# Side-chain swaps in a minibinder against a DUF1059 domain-containing protein

The target was a DUF1059 domain-containing protein from Candidatus Rokubacteria bacterium.

Target sequence: MRELRCKEVGMPNCEFVVRGKDDDEVMLKAAEHARHDHNMQTIPLDLARKARGVIRESSEPRQSKRG

Starting binder sequence: LARRFMRIARRRARRAGVPFSQVERRARSIARVMMSMIREEARRLARNGISGPEAERRLRELEAHLLQVAIPMIQLAIEEVLRRRAAAASHQ

Structure prediction before any mutation:
Amino acid sequence: MRELRCKEVGMPNCEFVVRGKDDDEVMLKAAEHARHDHNMQTIPLDLARKARGVIRESSEPRQSKRG
Amino acid sequence: LARRFMRIARRRARRAGVPFSQVERRARSIARVMMSMIREEARRLARNGISGPEAERRLRELEAHLLQVAIPMIQLAIEEVLRRRAAAASHQ
């Protein structure tokens, strides 16, 4: 599971976290969030490069024998 | 949408001097995700009783937005190939 934290891309007041199966899913979902919540109709190449660089493996927030 | 994106991806790779085969897997992955997101949106609209011209408009809007995002994504993959080839050439 891959994740992108919106604040790490340059939106320090945004606590939104995007999760996806792979980096492509994360990137496309992040762009939809950015359009909706940040009025980003296009994604500059520099921003796309930065966003991909901060995508990381998602750690399970907790581990428990029951879900 | 997928065919249109693949045509753009081929053009961008050719313009950069990168064989499309070196980014084809990434391009297909991007197209697959876009189509999945479109299908999910269509299912969501149907569950909410949205159909006809309004549903078509929302789906076309999503398609256009996803395509605008997919282009820089494939451009990054092309640039990564170029960087790896440059690094390999100077590593000797």
């Amino acid at each position: 599971m891959r994740e992108l934290r919106c604040k790490e891309v340059g939106m320090p007041n945004c606590e939104f976290v995007v999760r996806g199966k792979d980096d492509d899913e994360v990137m496309l979902k992040a762009a939809e969030h950015a359009r909706h919540d940040h009025n980003m109709q296009t994604i500059p190449l520099d921003l796309a490069r930065k966003a991909r660089g901060v995508i990381r493996e998602s750690s399970e927030p907790r581990q428990s024998k029951r879900g | 949408l997928a065919r249109r994106f693949m045509r753009i991806a081929r053009r961008r790779a050719r313009r950069a001097g990168v064989p499309f085969s070196q980014v084809e897997r990434r391009a297909r992955s991007i197209a697959r995700v876009m189509m999945s997101m479109i299908r999910e949106e269509a299912r969501r609209l149907a569950r909410n009783g949205i159909s006809g011209p309004e549903a078509e408009r929302r789906l076309r809007e999503l398609e256009a937005h996803l395509l605008q995002v997919a282009i820089p994504m494939i451009q990054l993959a092309i640039e990564e190939v170029l960087r790896r080839r440059a690094a390999a050439a100077s590593h000797q």

Nothing was measured experimentally: all structures and outcomes below are computational predictions.

## Trial 1: E80F

The predicted effect of the binder swap E80F on binding was neutral. E80, in helix 3, had formed a salt bridge with target R52, whereas phenylalanine found no stable partner. That bridge therefore appeared dispensable. The starting design remained the parent sequence, the best design so far and the basis for the next trial.

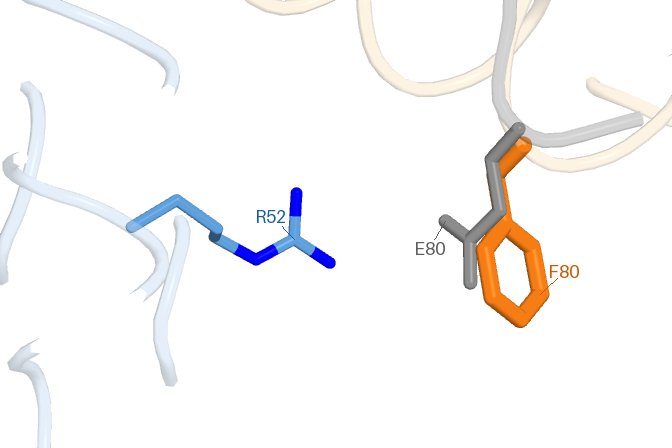
E80F near target R52, with the old side chain in gray, the new one in orange and the target in blue. Dashes in these pictures mark polar contacts in a single prediction; the text goes by what most predictions agree on, which may be fewer bonds.

## Trial 2: S29L and E79Q

Introducing S29L and E79Q lowered the binder's predicted affinity, and neither was kept. S29, in helix 2, had hydrogen-bonded to target D24, and E79, in helix 3, had formed a salt bridge with target R49. Removing the hydroxyl or the negative charge could explain the decline, but the variant could not be placed reliably on the target, so its contacts were unknown.

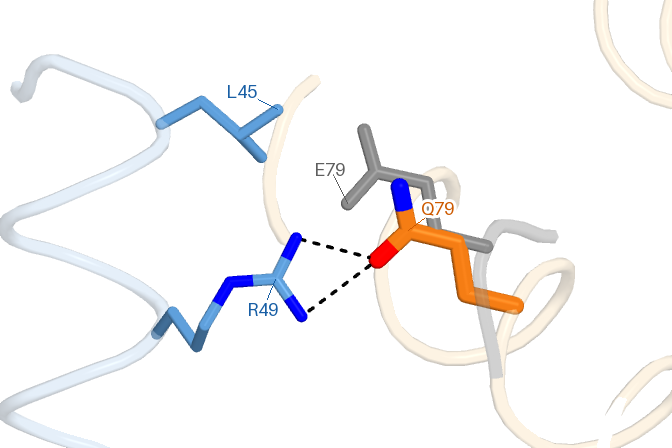
E79Q, shown with target L45 and R49.

## Trial 3: H65F and A77D

With H65F and A77D applied to helix 3, binding was predicted to go up. F65 gave up histidine's hydrogen bond to the backbone of target A31, but still rested against target A31 and R35 and also reached Q41. D77 formed a salt bridge with target R52, where alanine had made no lasting contact. Either the larger ring or the new charge pair could have contributed, and both swaps entered the parent sequence.

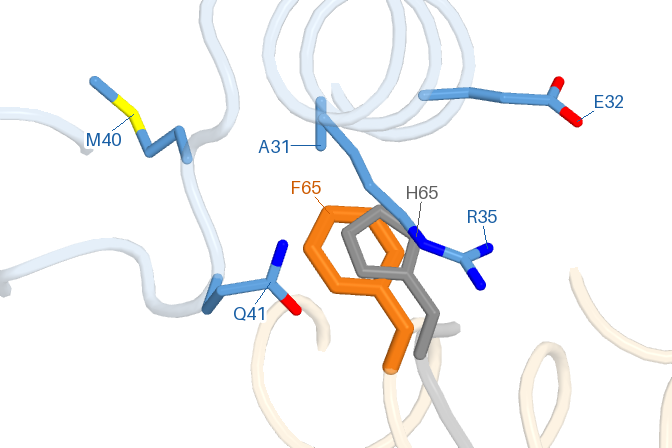
H65F among target A31, E32, R35, M40 and Q41.

## Trial 4: V33A and E79D

The V33A/E79D variant was predicted to bind about as tightly as the parent sequence, which was retained. In helix 2, V33 had touched target E25 and L28, while alanine touched D24. The shorter acid at position 79 preserved the salt bridge with target R49. Binder L66 gained contact with target L28 and binder F65 lost target Q41, so gains and losses may have balanced.

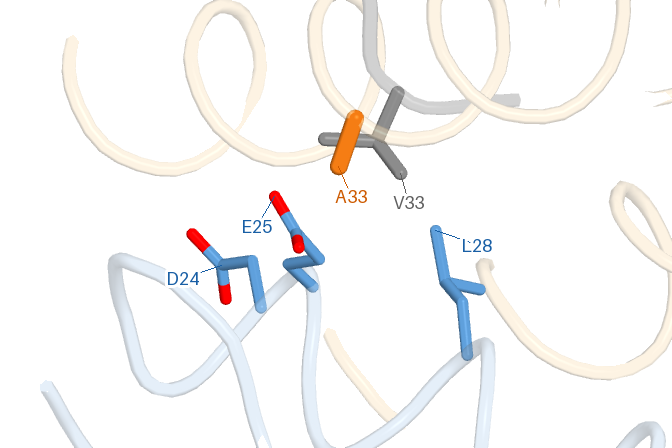
V33A beside target D24, E25 and L28.

## Trial 5: D77P and E79D

The computed effect of D77P with E79D on binding was negative, and the pair was dropped. Position 77 lost its salbridge partner, target R52, and position 79 lost target R49. Because D79 had held its bridge in trial 4, proline was the likelier cause: it removed a charge and may also have distorted helix 3.

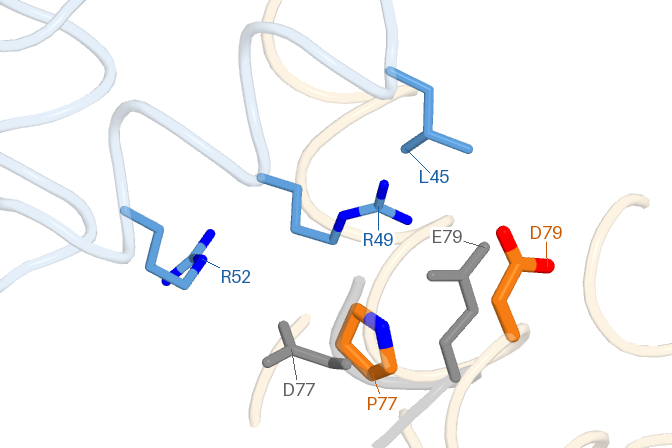
E79D and D77P with target L45, R49 and R52.

## Trial 6: V69L

Introducing V69L into helix 3 lowered the modelled affinity, so valine stayed. V69 had nestled against target L28, A31 and I43. Leucine kept those neighbors and added target M27, so the contacts alone did not explain the loss. The longer side chain may have crowded a site that valine already filled.

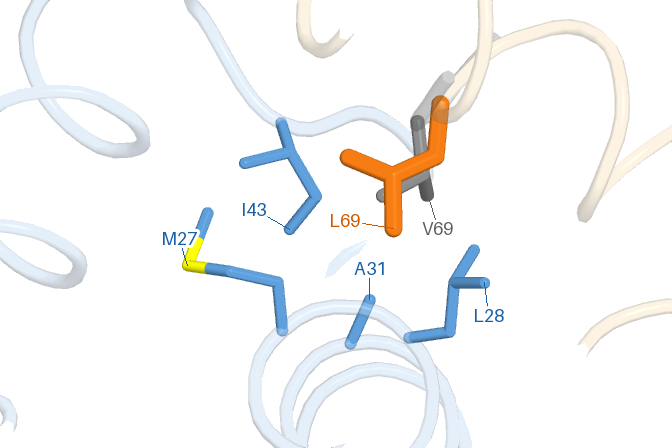
V69L among target M27, L28, A31 and I43.

## Trial 7: M34L

When M34L was applied to helix 2, predicted binding stayed flat, and the swap was not adopted. Methionine and leucine both lay against target L28, suggesting that either of these similarly sized hydrophobic residues could cover that surface.

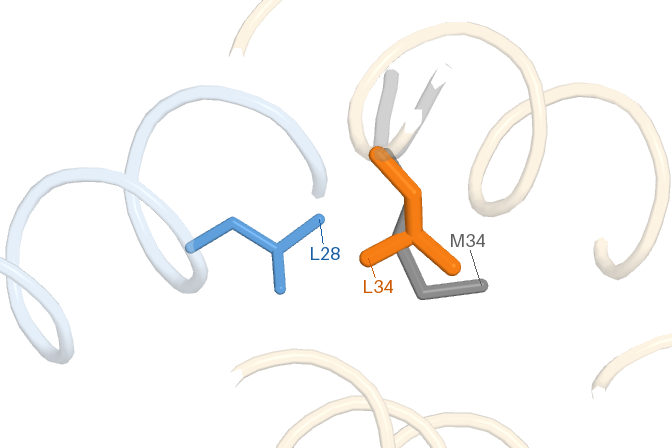
M34L next to target L28.

## Trial 8: M37I and F65Y

The M37I/F65Y variant was computed to bind about as tightly as the parent sequence and was not carried forward. In helix 2, I37 kept methionine's contact with target L28 but not E32. Y65 preserved the ring's contacts and added hydrogen bonds to the backbone of target A31 and M40. Tyrosine thus seemed tolerated, although any benefit could have been masked by M37I.

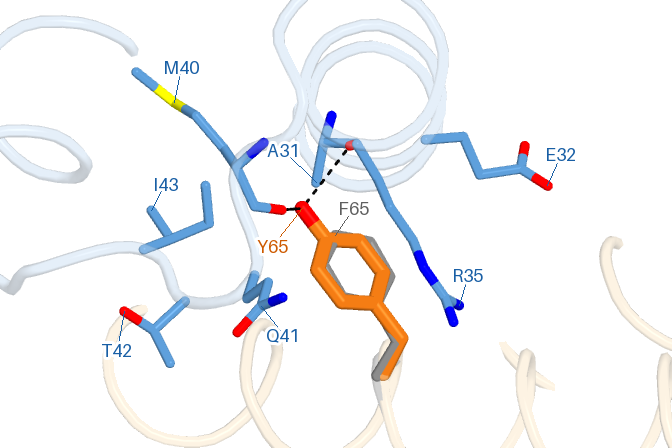
F65Y with target A31, E32, R35, M40, Q41, T42 and I43.

## Trial 9: L76A

The predicted effect of L76A on binding was negative, and leucine was retained. From helix 3, L76 had spanned target L45, A48, R49 and R52. Alanine only grazed R52, and binder Q75 also lost contact with target L45. This isolated swap suggested a need for nonpolar bulk, which can lie against the aliphatic stems of arginines as well as against hydrophobic residues.

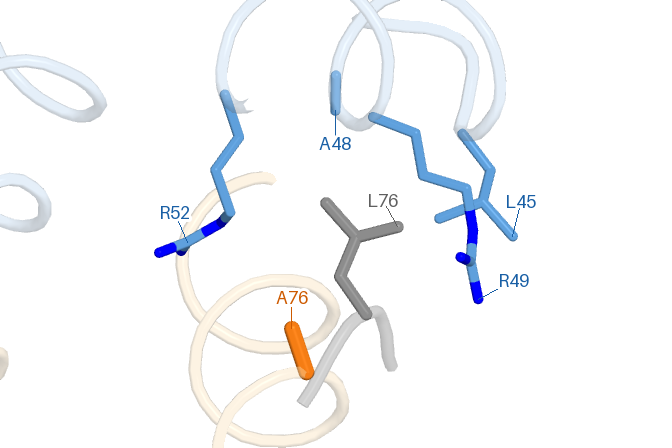
L76A facing target L45, A48, R49 and R52.

## Trial 10: F65L and M73R

Introducing F65L and M73R reduced the expected affinity, and both were discarded. L65 touched target A31 and R35 but fell short of Q41. In helix 3, M73 had covered target D24, M27 and L28. Arginine formed a salt bridge with D24 but left the two hydrophobic residues and sat near the positive target R52. Among other shifts, binder S29 lost its hydrogen bond. The new bridge apparently could not offset lost nonpolar contact and possible repulsion.

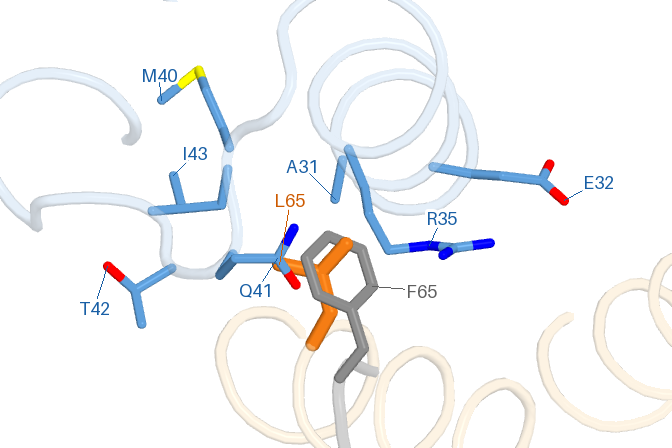
F65L with target A31, E32, R35, M40, Q41, T42 and I43.

## Trial 11: Q75E and D77L

With Q75E and D77L applied to helix 3, modelled binding went down, leaving the parent sequence unchanged. Q75 had leaned on target L45 and D77 had paired with target R52, while neither replacement held a stable contact. Binder S29 and V69 also lost target D24 and L28, respectively. As in trial 5, a decline accompanied the removal of D77, but neither trial isolated that change.

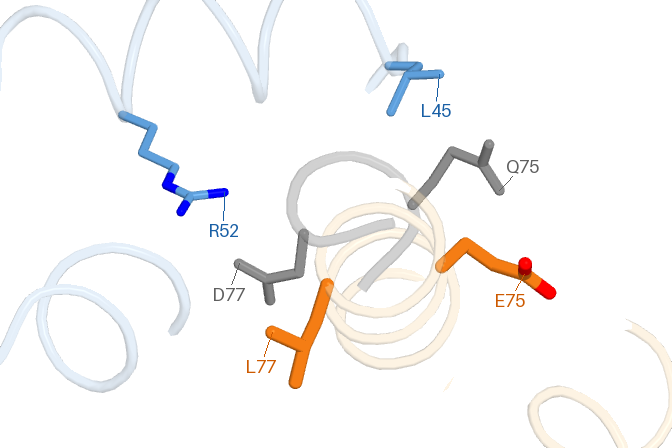
Q75E and D77L near target L45 and R52.

## Trial 12: I30D and L62D

The I30D/L62D variant was predicted to bind less tightly than the parent sequence and was set aside. Position 30, in helix 2, still touched target D24, but now placed acid against acid. In helix 3, L62 had only brushed target E32 and R35; aspartate formed a salt bridge with R35 but lay close to the negative E32. Repulsion at either site was plausible, and binder P72 and Q75 also lost target L45.

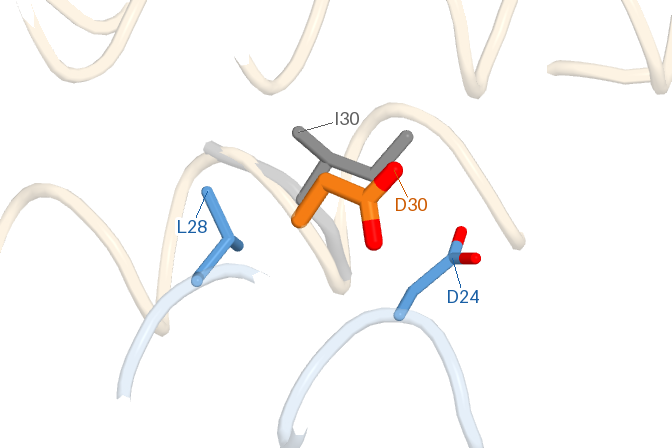
I30D with target D24 and L28, the old binder superimposed on the new pose.

## Trial 13: L66A and L76E

The modelled effect of L66A with L76E on binding was negative, and neither was kept. L66A removed a marginal contact between helix 3 and target L28. E76 formed salt bridges with target R49 and R52, but gave up leucine's packing against those residues and target L45 and A48. Taken with trial 9, this suggested that complementary charge could not replace hydrophobic bulk, although L66A may have contributed.

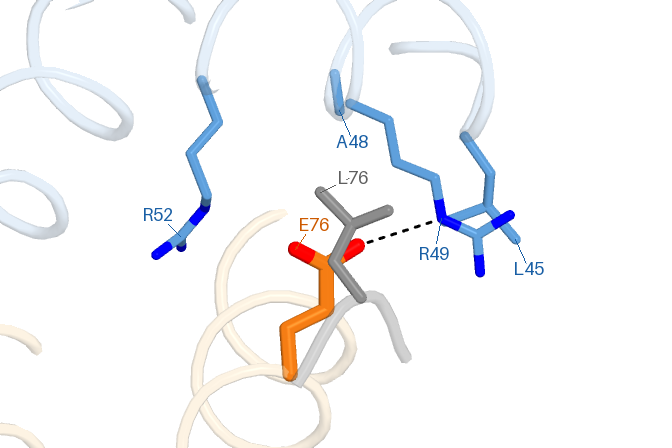
L76E facing target L45, A48, R49 and R52.

## Trial 14: L45D and I74H

Introducing L45D and I74H into the binder raised its predicted affinity, and both joined the parent sequence. Neither binder position 45, in helix 2, nor 74, in helix 3, made a persistent target contact before or after. The contacts therefore did not explain the gain, which may have arisen indirectly through the binder's own fold.

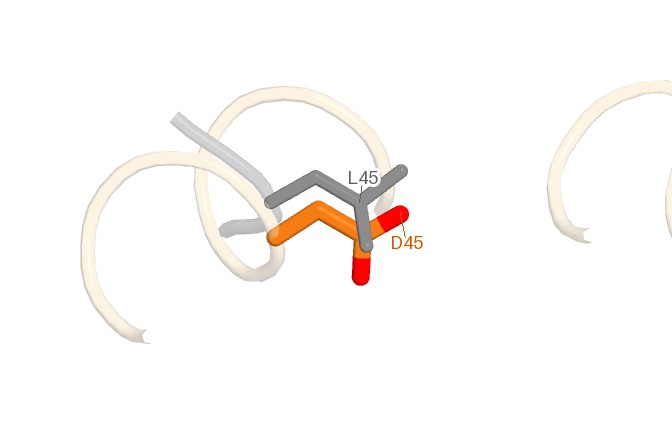
The binder swap L45D, with no target residue close enough to be drawn.

## Trial 15: R26K

With R26K applied to helix 2, binding was predicted to stay flat, and arginine was retained. Lysine preserved the salt bridge with target D24 and avoided arginine's close approach to target R52. Either positive residue seemed adequate, and relieving that like-charge pairing brought no evident benefit.

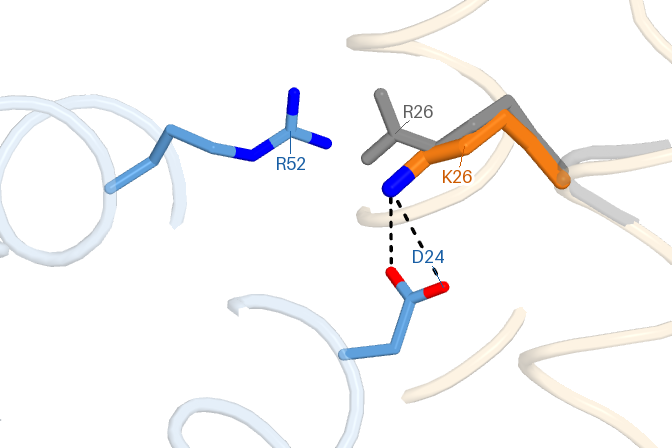
R26K with target D24 and R52.

## Trial 16: F65D and Q68H

The F65D/Q68H variant was predicted to bind far less tightly than the parent sequence and was rejected. D65 formed a salt bridge with target R35 but lost the ring's contacts with target A31 and Q41. Position 68, also in helix 3, made only glancing contacts as either residue, so removal of the ring was the likelier cause. Binder I30 and P72 also lost target D24 and L45, respectively.

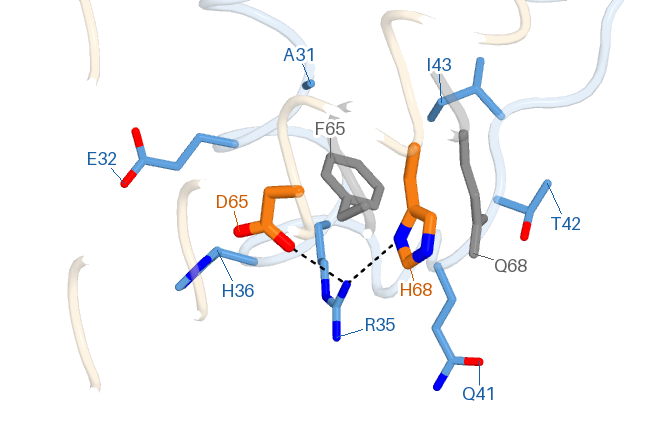
F65D and Q68H among target A31, E32, R35, H36, Q41, T42 and I43.

## Trial 17: I30N and L76R

The computed effect of I30N with L76R on binding was negative, and the pair was dropped. N30 stayed against target D24, hydrogen-bonded to it and reached target L28. R76, however, lost all of leucine's packing and brought a positive charge near target R52. Although the swaps were not separated, the result matched the declines in the variants with alanine or glutamate at position 76.

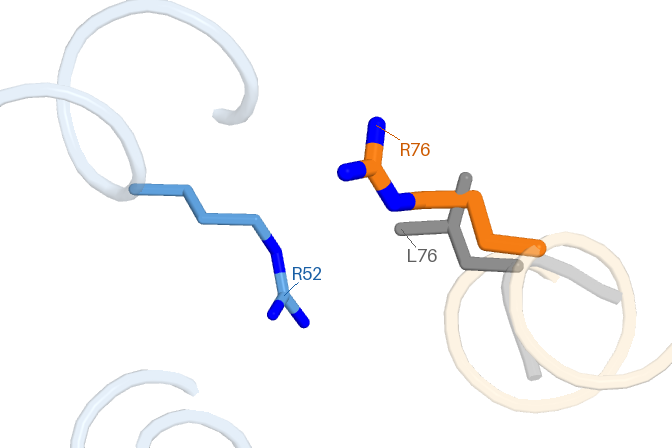
L76R near target R52, the old binder superimposed on the new pose.

## Trial 18: P72V

Introducing P72V raised the predicted affinity, and the variant became the parent sequence. Proline and valine both rested against target L45, so no new partner accounted for the gain. Valine restored a backbone amide hydrogen, which may have made helix 3 more regular, or it may simply have fitted the target leucine better.

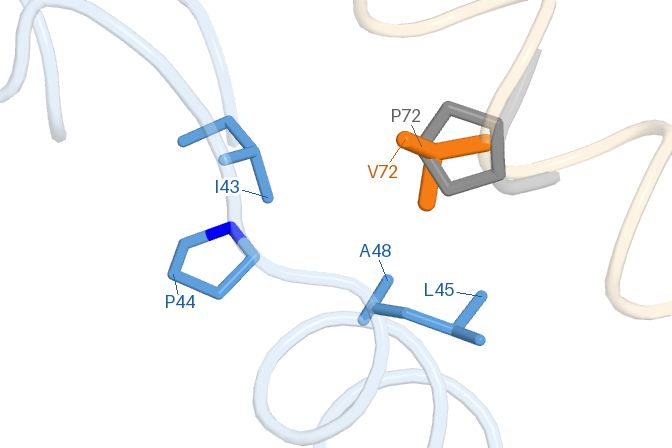
P72V beside target I43, P44, L45 and A48.

## Trial 19: F65N and V72I

When F65N and V72I were applied, predicted binding fell sharply, and neither was kept. F65 had contacted target A31, R35, Q41 and I43, of which asparagine retained only R35. Position 72 shifted from target L45 to I43, and binder M37 and Q68 lost target E32 and T42, respectively. The resemblance to trial 16 pointed to the missing ring, though V72I may have added to the loss.

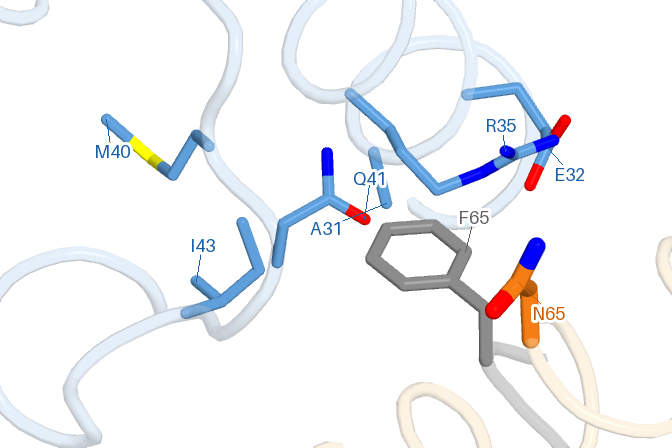
F65N among target A31, E32, R35, M40, Q41 and I43.

## Final design

The best design came from trial 18 and carried L45D, H65F, P72V, I74H and A77D. Its predicted binding was far better than that of the starting design, and its interface was modelled with confidence.

Final binder sequence: LARRFMRIARRRARRAGVPFSQVERRARSIARVMMSMIREEARRDARNGISGPEAERRLRELEAFLLQVAIVMHQLDIEEVLRRRAAAASHQ

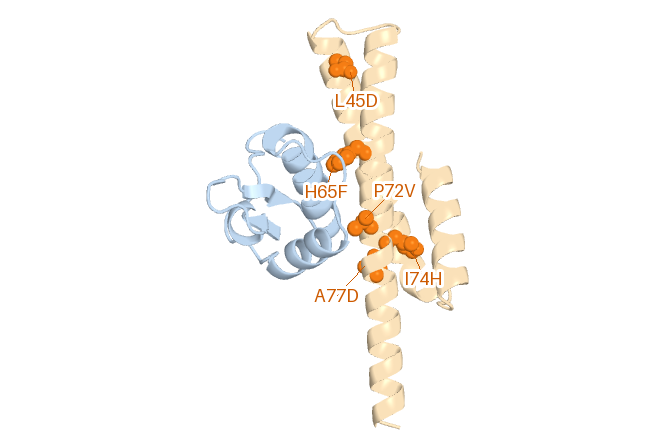
The whole final complex, with the target in pale blue, the binder in pale orange and the side chains that differ from the start as orange spheres.

## What the target wants from a binder

The predictions favored a hydrophobic face on binder helix 3, carried by positions 65, 69, 72, 73 and 76. Position 65 did best with phenylalanine, and apparently tolerated tyrosine, against target A31, R35 and the loop around Q41. Valine was preferred to leucine at 69 and to proline at 72. M73 covered target M27 and L28, while L76 bridged target L45, A48 and the neighboring arginines. From helix 2, V33, M34 and M37 also covered target L28 and accepted the nonpolar replacements tried.

Around this face, the favored designs offered complementary polar groups: a positive residue at binder position 26 and serine at 29 for target D24, and acids at 77 and 79 for target R52 and R49. Their individual contributions were not established.

The predictions disfavored variants with a small polar residue at binder position 65 most strongly. They also argued against shrinking L76 and, from paired swaps, against charge at 76, arginine at 73, proline at 77 and acids beside target D24 or E32. Variants that traded hydrophobic contact for a new salt bridge were consistently predicted to bind less tightly.